Biochemist: The target is a hemerythrin-like domain-containing protein from Sphingomonas.

Target sequence: MPIAKLEREHRRILELAGSLEAIVAGPRPETPGLLMLARWNFTREVLSHLSNDDALVVVPLMGDRRPHIAQLAIQSRAQLRSLYDDFENHMDRWKGLPATTEWSYYRRDVQALIRRLRARIAAEESGIHHFLPVQRADPQPGLPADRRGVATE

Starting minibinder: MTFFDELDEILEAFVENGDSEPIYEFYSKASPSFPADTGFSEESRRIFLRAFDFFLDLALEYAKEQEERKQ

Predicted starting complex, target first:
């Protein structure tokens, strides 16, 4: 259940990131309403997800007995803290509607945040999520055998 | 009637009608009493409060721009 929840959150975040990215890629809006809603929805979902990610992925796997998995969790935690720092710096820098002369700088800053978030999502789904325990779900026929962590005999 | 449901309604009304007064009213009532149990980590809560301030500042600038255009 936790993996399915986390990956649903990933899909929602990617949808919201696309919406925000489309706004900043265009000209500075005449009215701030759409930017405000897109930024709000994106930020709320990301902060909720990063809270869940720390509790459901990072903390459990840092205690894993397998050294390469614990190392992935340590690297994941370092990246998570870096993302929090990036969000905090972004919020401190942009406290209002960017002036026309600052719009291109705002665009690049938002695009950089989204790029780093997308990279973390991709890395998690291709790596560390495969090592989380499966709970409440029936064993699924057809799980990828080359990625299994269960081949103990 | 969650804290976030109320904010969503206020934001949607702002976008639809251009009325920033409900945002000011919500901020004046809610800022000192941000709900303790939102499920956010301490870091997420801190950053969320900064994002809320950005959101308020954005609404203020929009209101000022609308008043200037009416002159």
């Amino acid at each position: 259940m936790p993996i399915a929840k986390l990956e649903r959150e990933h899909r929602r975040i990617l949808e919201l990131a696309g919406s925000l990215e489309a706004i900043v890629a265009g000209p500075r809006p005449e009215t701030p309403g759409l930017l405000m809603l897109a930024r709000w929805n994106f930020t709320r979902e990301v902060l909720s997800h990063l809270s869940n990610d720390d509790a459901l992925v990072v903390v459990p796997l840092m205690g894993d007995r397998r050294p390469h998995i614990a190392q992935l969790a340590i690297q994941s935690r370092a990246q998570l803290r870096s993302l929090y720092d990036d969000f905090e710096n972004h919020m401190d820098r942009w406290k209002g509607l960017p002036a026309t002369t600052e719009w291109s700088y705002y665009r690049r800053d938002v695009q950089a945040l989204i790029r780093r978030l997308r990279a973390r999502i991709a890395a998690e789904e291709s790596g560390i999520h495969h090592f989380l325990p499966v709970q409440r779900a029936d064993p699924q026929p057809g799980l990828p055998a080359d990625r299994r962590g269960v081949a103990t005999e | 009637m969650t804290f976030f449901d109320e904010l969503d309604e206020i934001l949607e009304a702002f976008v639809e009608n251009g009325d920033s007064e409900p945002i000011y009213e919500f901020y004046s009532k809610a800022s000192p009493s941000f709900p303790a149990d939102t499920g956010f980590s301490e870091e997420s809560r801190r950053i969320f409060l900064r994002a809320f301030d950005f959101f308020l500042d954005l609404a203020l600038e929009y209101a000022k721009e609308q008043e200037e255009r009416k002159q």

Structural biologist: All the structures and changes in binding here are predicted, not measured.

Biochemist: The first variant puts leucine in place of both Phe40 and Phe48 in the binder. What happens?

Structural biologist: Phe40, in a loop, touches the target's Leu47 and Ser48; Phe48, in helix 3, touches its Trp40 and Leu47. The modelled interaction gets stronger. Leu40 keeps only Ser48, while Leu48 adds Thr43 and Arg44, perhaps fitting better than a rigid ring. Both mutations enter the parent sequence, the running best on which each variant is built and judged.

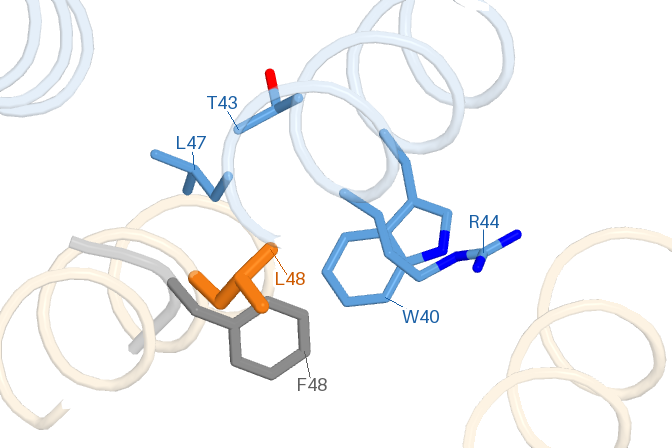
Leucine in place of Phe48 beside target Trp40, Thr43, Arg44 and Leu47, with the old side chain gray, the new orange and target residues blue. Here and below, any dashes link polar atoms that lie close in one sampled model; a bond that most other predictions lack is treated as absent in the text.

Biochemist: What about aspartate in place of Ser44?

Structural biologist: This helix 3 serine hydrogen-bonds to the target's Ser51, Tyr84 and Leu47 backbone. Computed binding goes down sharply, with no reliable placement of the binder. A carboxylate probably suits this snug site poorly and cannot donate the hydroxyl's hydrogen bond.

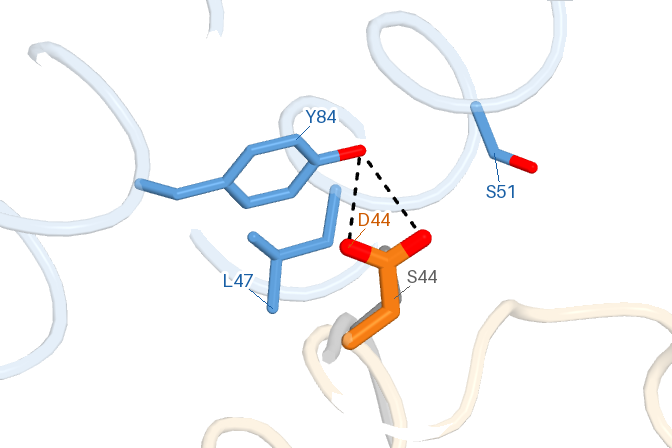
Aspartate in place of Ser44, with target Leu47, Ser51 and Tyr84.

Biochemist: And lysine in place of Ser44, with arginine in place of Glu43?

Structural biologist: Glu43, next to that hydrogen-bonding serine, rests against the target's Tyr84, near the similarly charged Asp85. The modelled interaction gets much weaker, and the pose is uncertain. Lysine may be too long for the serine's site, though either mutation could be responsible.

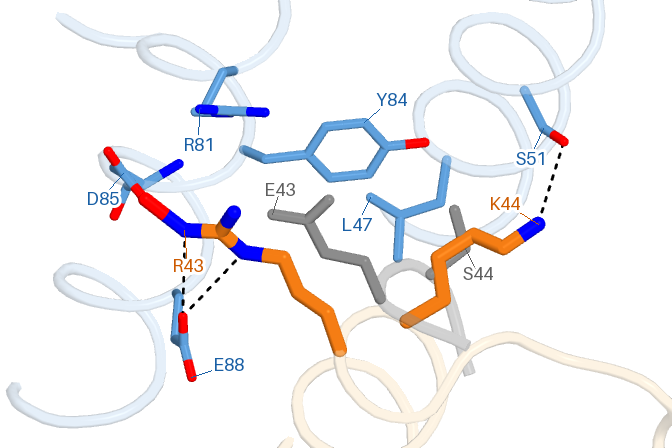
Lysine and arginine in place of Ser44 and Glu43, near target Ser51, Tyr84 and Asp85.

Biochemist: How does tyrosine do in place of both Val15 and Arg46?

Structural biologist: Val15, in helix 1, meets the target's Gly33 and Leu37, and Arg46, in helix 3, forms a salt bridge with its Glu88. Computed binding goes down. No trustworthy pose emerges, but crowding near Gly33 or losing the charge pair could explain it.

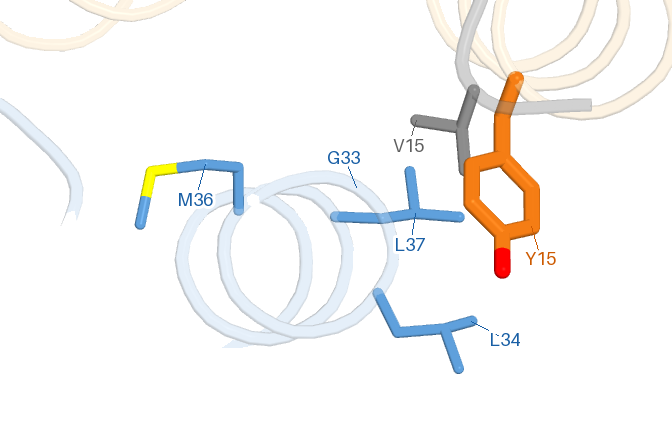
Tyrosine in place of Val15, near target Gly33 and Leu37.

Biochemist: Suppose tyrosine goes in place of Ser44, alone?

Structural biologist: That replaces the hydroxyl bonded to the target's Leu47, Ser51 and Tyr84. The modelled interaction becomes far weaker, without a dependable pose. Tyrosine has its own hydroxyl, but presumably holds it too far out to make those bonds.

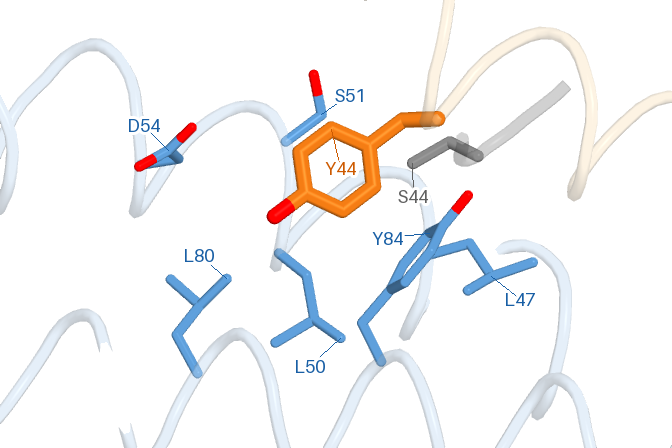
Tyrosine in place of Ser44, near target Leu47, Ser51 and Tyr84.

Biochemist: What of leucine in place of Val15, with glutamate in place of Ser44?

Structural biologist: The valine lies against target Gly33 and Leu37, and the serine makes those same hydrogen bonds. Computed binding falls steeply, and the binder's position is unresolved. The other Ser44 variants make glutamate the likelier cause, without clearing leucine.

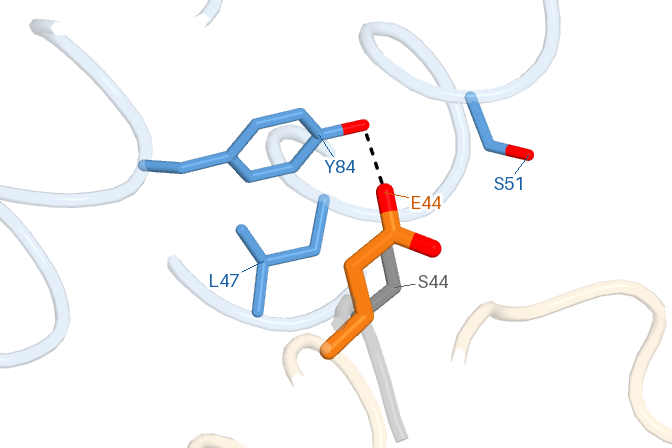
Glutamate in place of Ser44, with target Leu47, Ser51 and Tyr84.

Biochemist: Next is glutamate in place of Phe4, with valine in place of Leu48.

Structural biologist: Both contact the target's Trp40 and Arg44, and Leu48 also reaches its Thr43 and Leu47. The modelled interaction gets much weaker. The pose is unreliable, but both mutations plausibly strip nonpolar cover from that tryptophan.

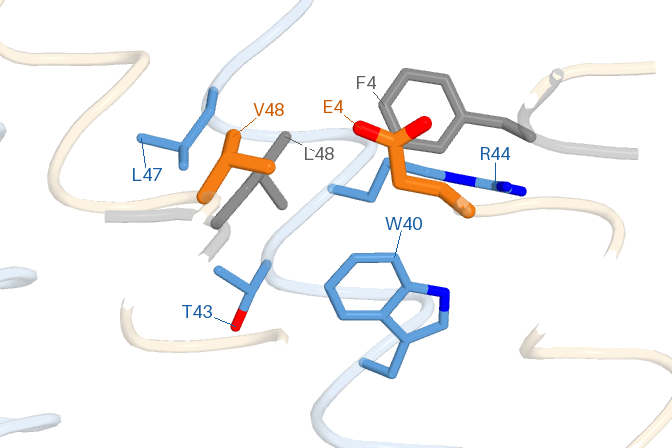
Valine and glutamate in place of Leu48 and Phe4, around target Trp40 and Arg44.

Biochemist: And methionine in place of Phe4, with tyrosine in place of Phe55?

Structural biologist: Phe4 sits against target Trp40 and Arg44; Phe55, in helix 3, against Met36, Leu37 and Trp40. Computed binding goes down. Met4 keeps the same partners, Tyr55 trades Leu37 for Arg39, and binder Asp5 gains a salt bridge to Arg44, so the contacts don't readily explain the loss.

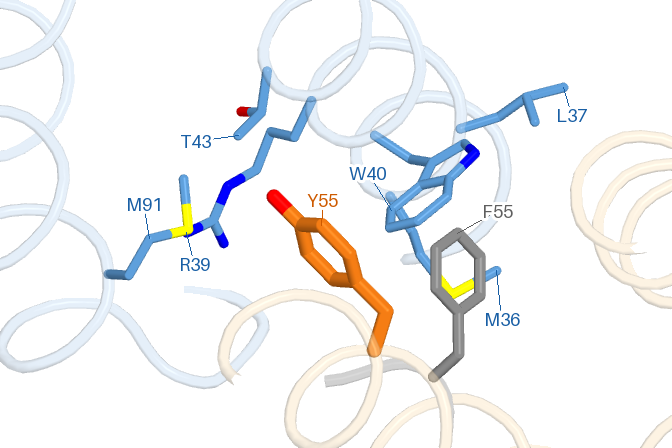
Tyrosine in place of Phe55, near target Met36, Leu37, Arg39 and Trp40.

Biochemist: What does glutamine do in place of Leu58?

Structural biologist: Leu58, late in helix 3, touches the target's Pro32 and Met36. The modelled interaction gets stronger, and Gln58 joins the parent sequence. Its partners are unchanged, leaving the reason unclear; perhaps a polar tip suits the edge of the interface.

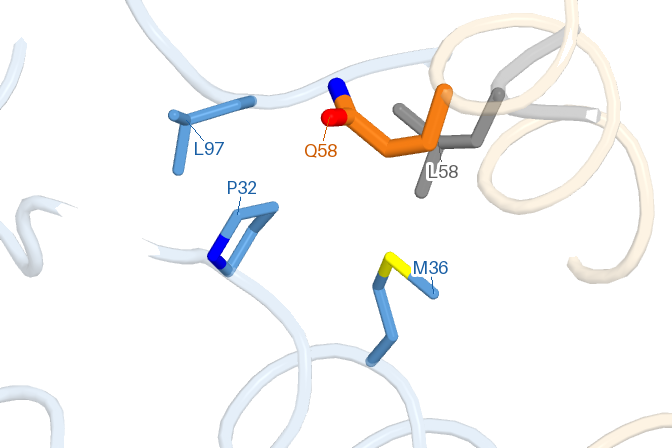
Glutamine in place of Leu58, with target Pro32, Met36 and Leu97.

Biochemist: How about alanine in place of Leu40, with methionine in place of Phe54?

Structural biologist: Leu40 contacts target Ser48, while Phe54, in helix 3, lies against Met36, Arg39 and the loop from Lys95 to Leu97. Computed binding drops a long way, with no credible pose. Alanine may leave a gap at Ser48, but the mutations' effects can't be separated.

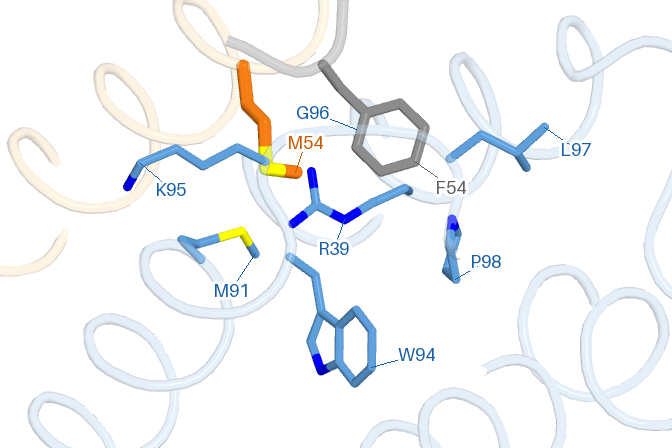
Methionine in place of Phe54, overlaid on the earlier design's pose near target Arg39, Lys95, Gly96 and Leu97.

Biochemist: And valine in place of Glu43, by itself?

Structural biologist: In the current parent sequence, Glu43 touches target Tyr84 and forms a salt bridge with Arg81. The modelled interaction gets far weaker. Val43 keeps Tyr84 but loses the bridge, and binder Phe54 leaves target Arg39. The lost charge probably matters, and valine also suits helices less well.

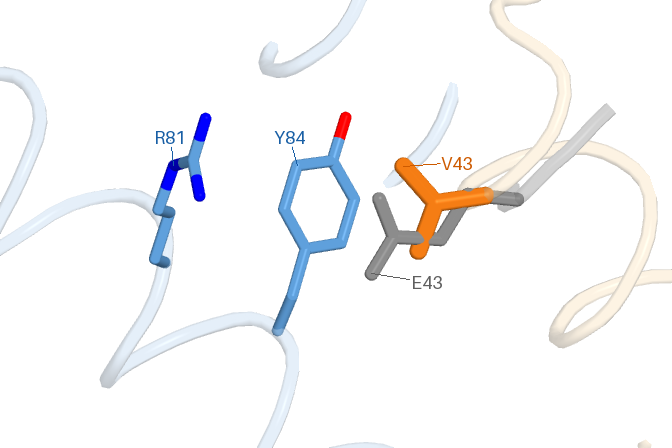
Valine in place of Glu43, with target Arg81 and Tyr84.

Biochemist: What follows from valine in place of Leu48, with glutamine in place of Arg50?

Structural biologist: Leu48 reaches target Trp40, Thr43, Arg44 and Leu47. Arg50 pairs with target Asp92, although positive Lys95 is nearby. Computed binding goes down greatly. Val48 loses Thr43 and Arg44, and Gln50 swaps the salt bridge for contact with Met91. Shorter reach and lost charge may both contribute.

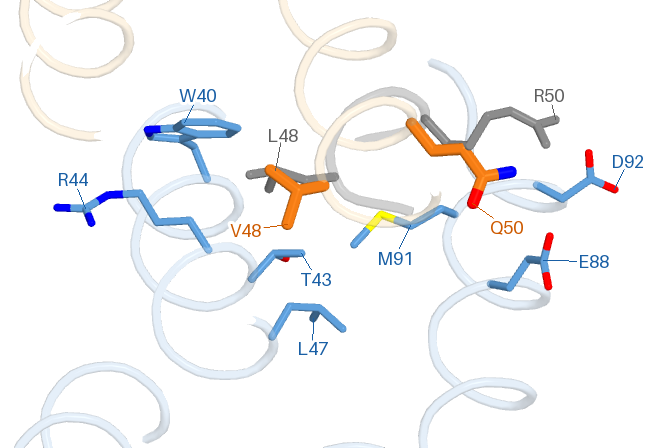
Valine and glutamine in place of Leu48 and Arg50, near target Trp40, Leu47, Met91 and Asp92.

Biochemist: Now glutamate in place of Asp8, with isoleucine in place of Val15?

Structural biologist: Asp8, in helix 1, hydrogen-bonds to target Trp40 and forms a salt bridge with Arg44; Val15 meets Gly33 and Leu37. The modelled interaction weakens greatly. Ile15 keeps those neighbours, but Glu8 only grazes Asn41 and Arg44, suggesting that its extra methylene spoils the bonding geometry.

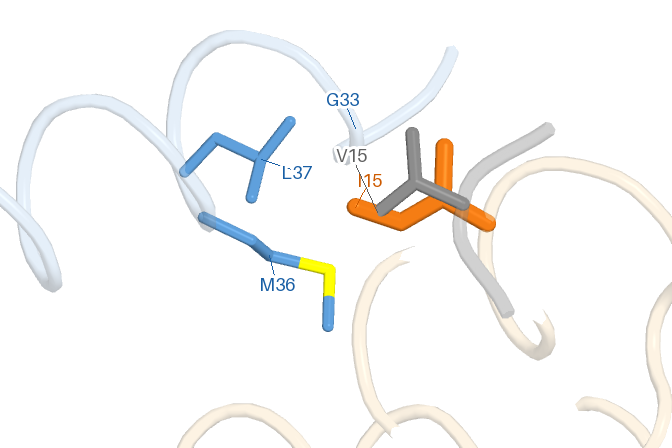
Isoleucine in place of Val15, with target Gly33, Met36 and Leu37.

Biochemist: What about tyrosine in place of Glu43, with valine in place of Phe54?

Structural biologist: Glu43 engages target Arg81 and Tyr84, and Phe54 spans Met36, Arg39 and the Lys95 loop. Computed binding goes far down. Tyr43 retains only Tyr84, and Val54 touches Met91 and Lys95. Losing the Arg81 bridge could suffice, judging from valine at position 43.

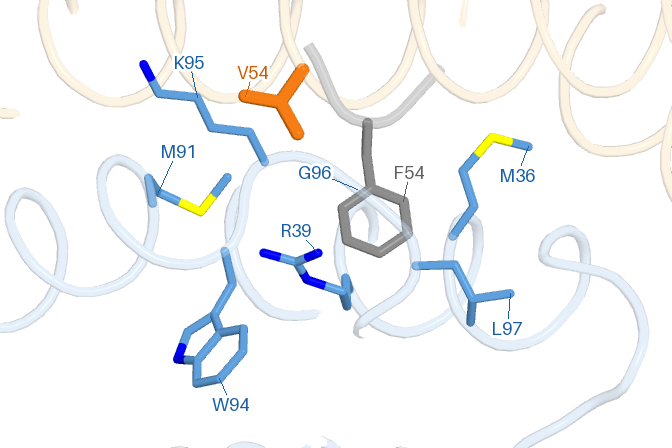
Valine in place of Phe54, near target Met36, Arg39, Met91 and Lys95.

Biochemist: And phenylalanine in place of Leu7, with serine in place of Asp8?

Structural biologist: Leu7 lies against target Trp40, and Asp8 bonds to Trp40 and Arg44. The modelled interaction gets stronger, so both mutations enter the parent sequence. Phe7 stays against the tryptophan, Ser8 hydrogen-bonds to both partners, and binder Asp5 takes over the Arg44 salt bridge, although binder Ser41 and Ser44 lose side-chain bonds to target Ser51. Aromatic packing beside a short polar residue may suit this patch.

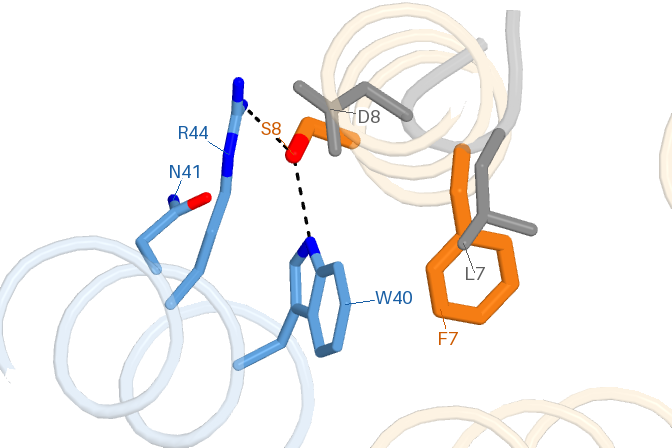
Serine and phenylalanine in place of Asp8 and Leu7, with target Trp40, Asn41 and Arg44.

Biochemist: How does phenylalanine fare in place of both Glu43 and Ser44?

Structural biologist: Glu43 now touches target Tyr84 near Asp85, and Ser44 bonds to Tyr84 and the Leu47 backbone. Computed binding goes down. Phe43 keeps Tyr84, and Phe44 meets target Ser51, Asp54, Leu80 and Tyr84. However, the serine's bonds vanish, as do binder Ser41's hydrogen bonds and Arg46's salt bridge. The added packing apparently cannot replace them.

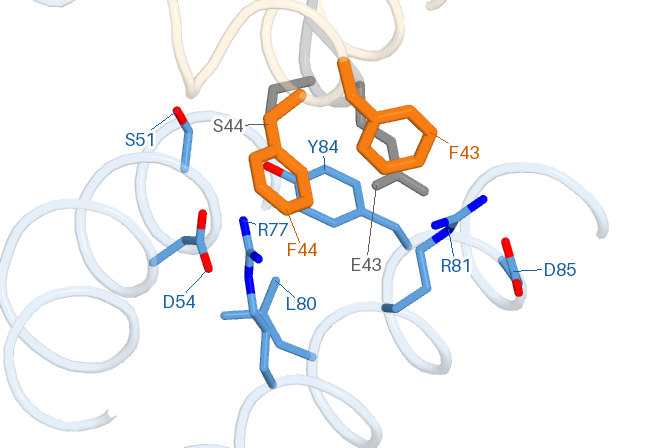
Phenylalanine in place of Ser44 and Glu43, near target Ser51, Asp54, Leu80 and Tyr84.

Biochemist: Then serine in place of Leu11, with lysine in place of Gln58?

Structural biologist: Both touch target Met36, and Leu11, in helix 1, also covers Trp40. The modelled interaction is much weaker. Lys58 keeps Met36, whereas Ser11 merely brushes Leu37. Losing leucine's hydrophobic bulk seems the likelier cause.

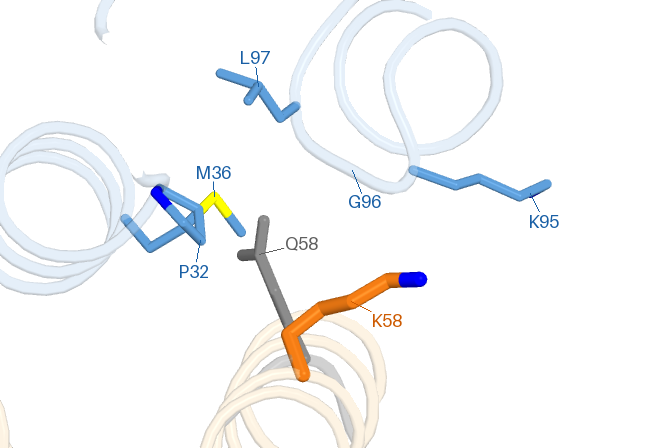
Lysine in place of Gln58, near target Pro32, Met36 and Lys95.

Biochemist: What about leucine in place of Ile47, with aspartate in place of Phe54?

Structural biologist: Binder Ile47 contacts the target's Leu47, Tyr84 and Glu88, while Phe54 now rests against Met91, Lys95 and Gly96. Computed binding goes up, and the parent sequence takes both mutations. The leucine keeps the same partners, and binder Asp54 makes only glancing contact with Met91 and Lys95. The contacts don't explain the gain, though leucine favors helices and aspartate might complement the nearby lysine.

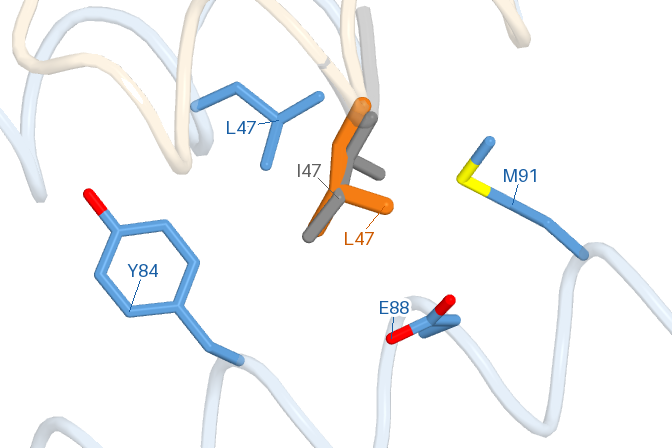
Leucine in place of Ile47, with target Leu47, Tyr84, Glu88 and Met91.

Biochemist: And leucine in place of Phe7, with phenylalanine in place of Ser44?

Structural biologist: Phe7 touches target Trp40, and Ser44 bonds to target Tyr84 and the Leu47 backbone. The modelled interaction gets weaker. Leu7 still meets Trp40, and Phe44 lies among target Leu47, Leu50, Ser51, Leu80 and Tyr84. Ser44's hydrogen bonds go, as does binder Ser41's to Tyr84, which may account for the decline, though Leu7 could contribute.

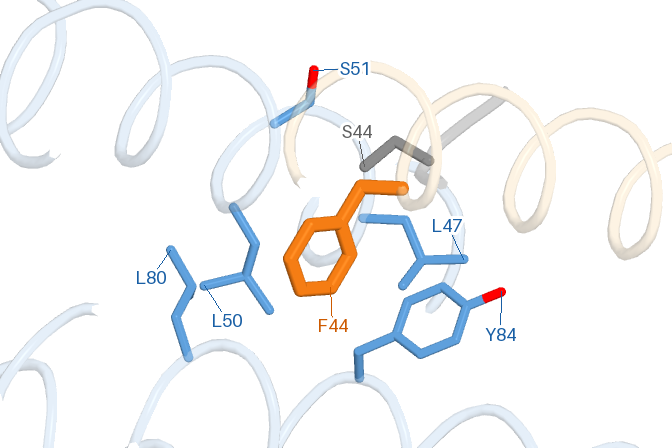
Phenylalanine in place of Ser44, among target Leu47, Leu50, Ser51, Leu80 and Tyr84.

Biochemist: Which design comes out best overall?

Structural biologist: The one carrying Phe7, Ser8, Leu40, Leu47, Leu48, Asp54 and Gln58. Its computed binding is far above the starting design's, and its interface is confidently predicted.

Final sequence: MTFFDEFSEILEAFVENGDSEPIYEFYSKASPSFPADTGLSEESRRLLLRAFDDFLDQALEYAKEQEERKQ

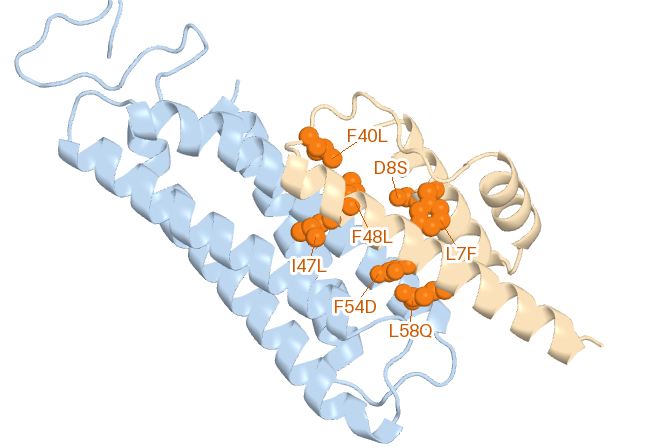
The final complex, with the target pale blue, the binder pale orange and side chains that differ from the start as orange spheres.

Biochemist: So what does this target want from a binder?

Structural biologist: The predictions favor nonpolar cover around the target's Trp40 and Met36, supplied by binder Phe4, Phe7, Leu11, Leu48 and Phe55. Beside that patch, they favor a short polar side chain at binder position 8, bonding to target Trp40 and Arg44, with Asp5 supplying the charge.

Around the target's Leu47 and Tyr84, they favor leucine at binder position 47 and, most consistently, serine at 44: every variant with a charged or aromatic replacement there weakens the modelled interaction. They also favor keeping binder Glu43, and Arg46 and Arg50 opposite target Glu88 and Asp92. Binder positions 54 and 58 can take the polar aspartate and glutamine.

The predictions argue against shrinking binder Leu11, Leu40 or Leu48, enlarging Val15, or lengthening position 8 to glutamate. Those lessons come from paired mutations, so they are less certain than the ones for Ser44 and Glu43.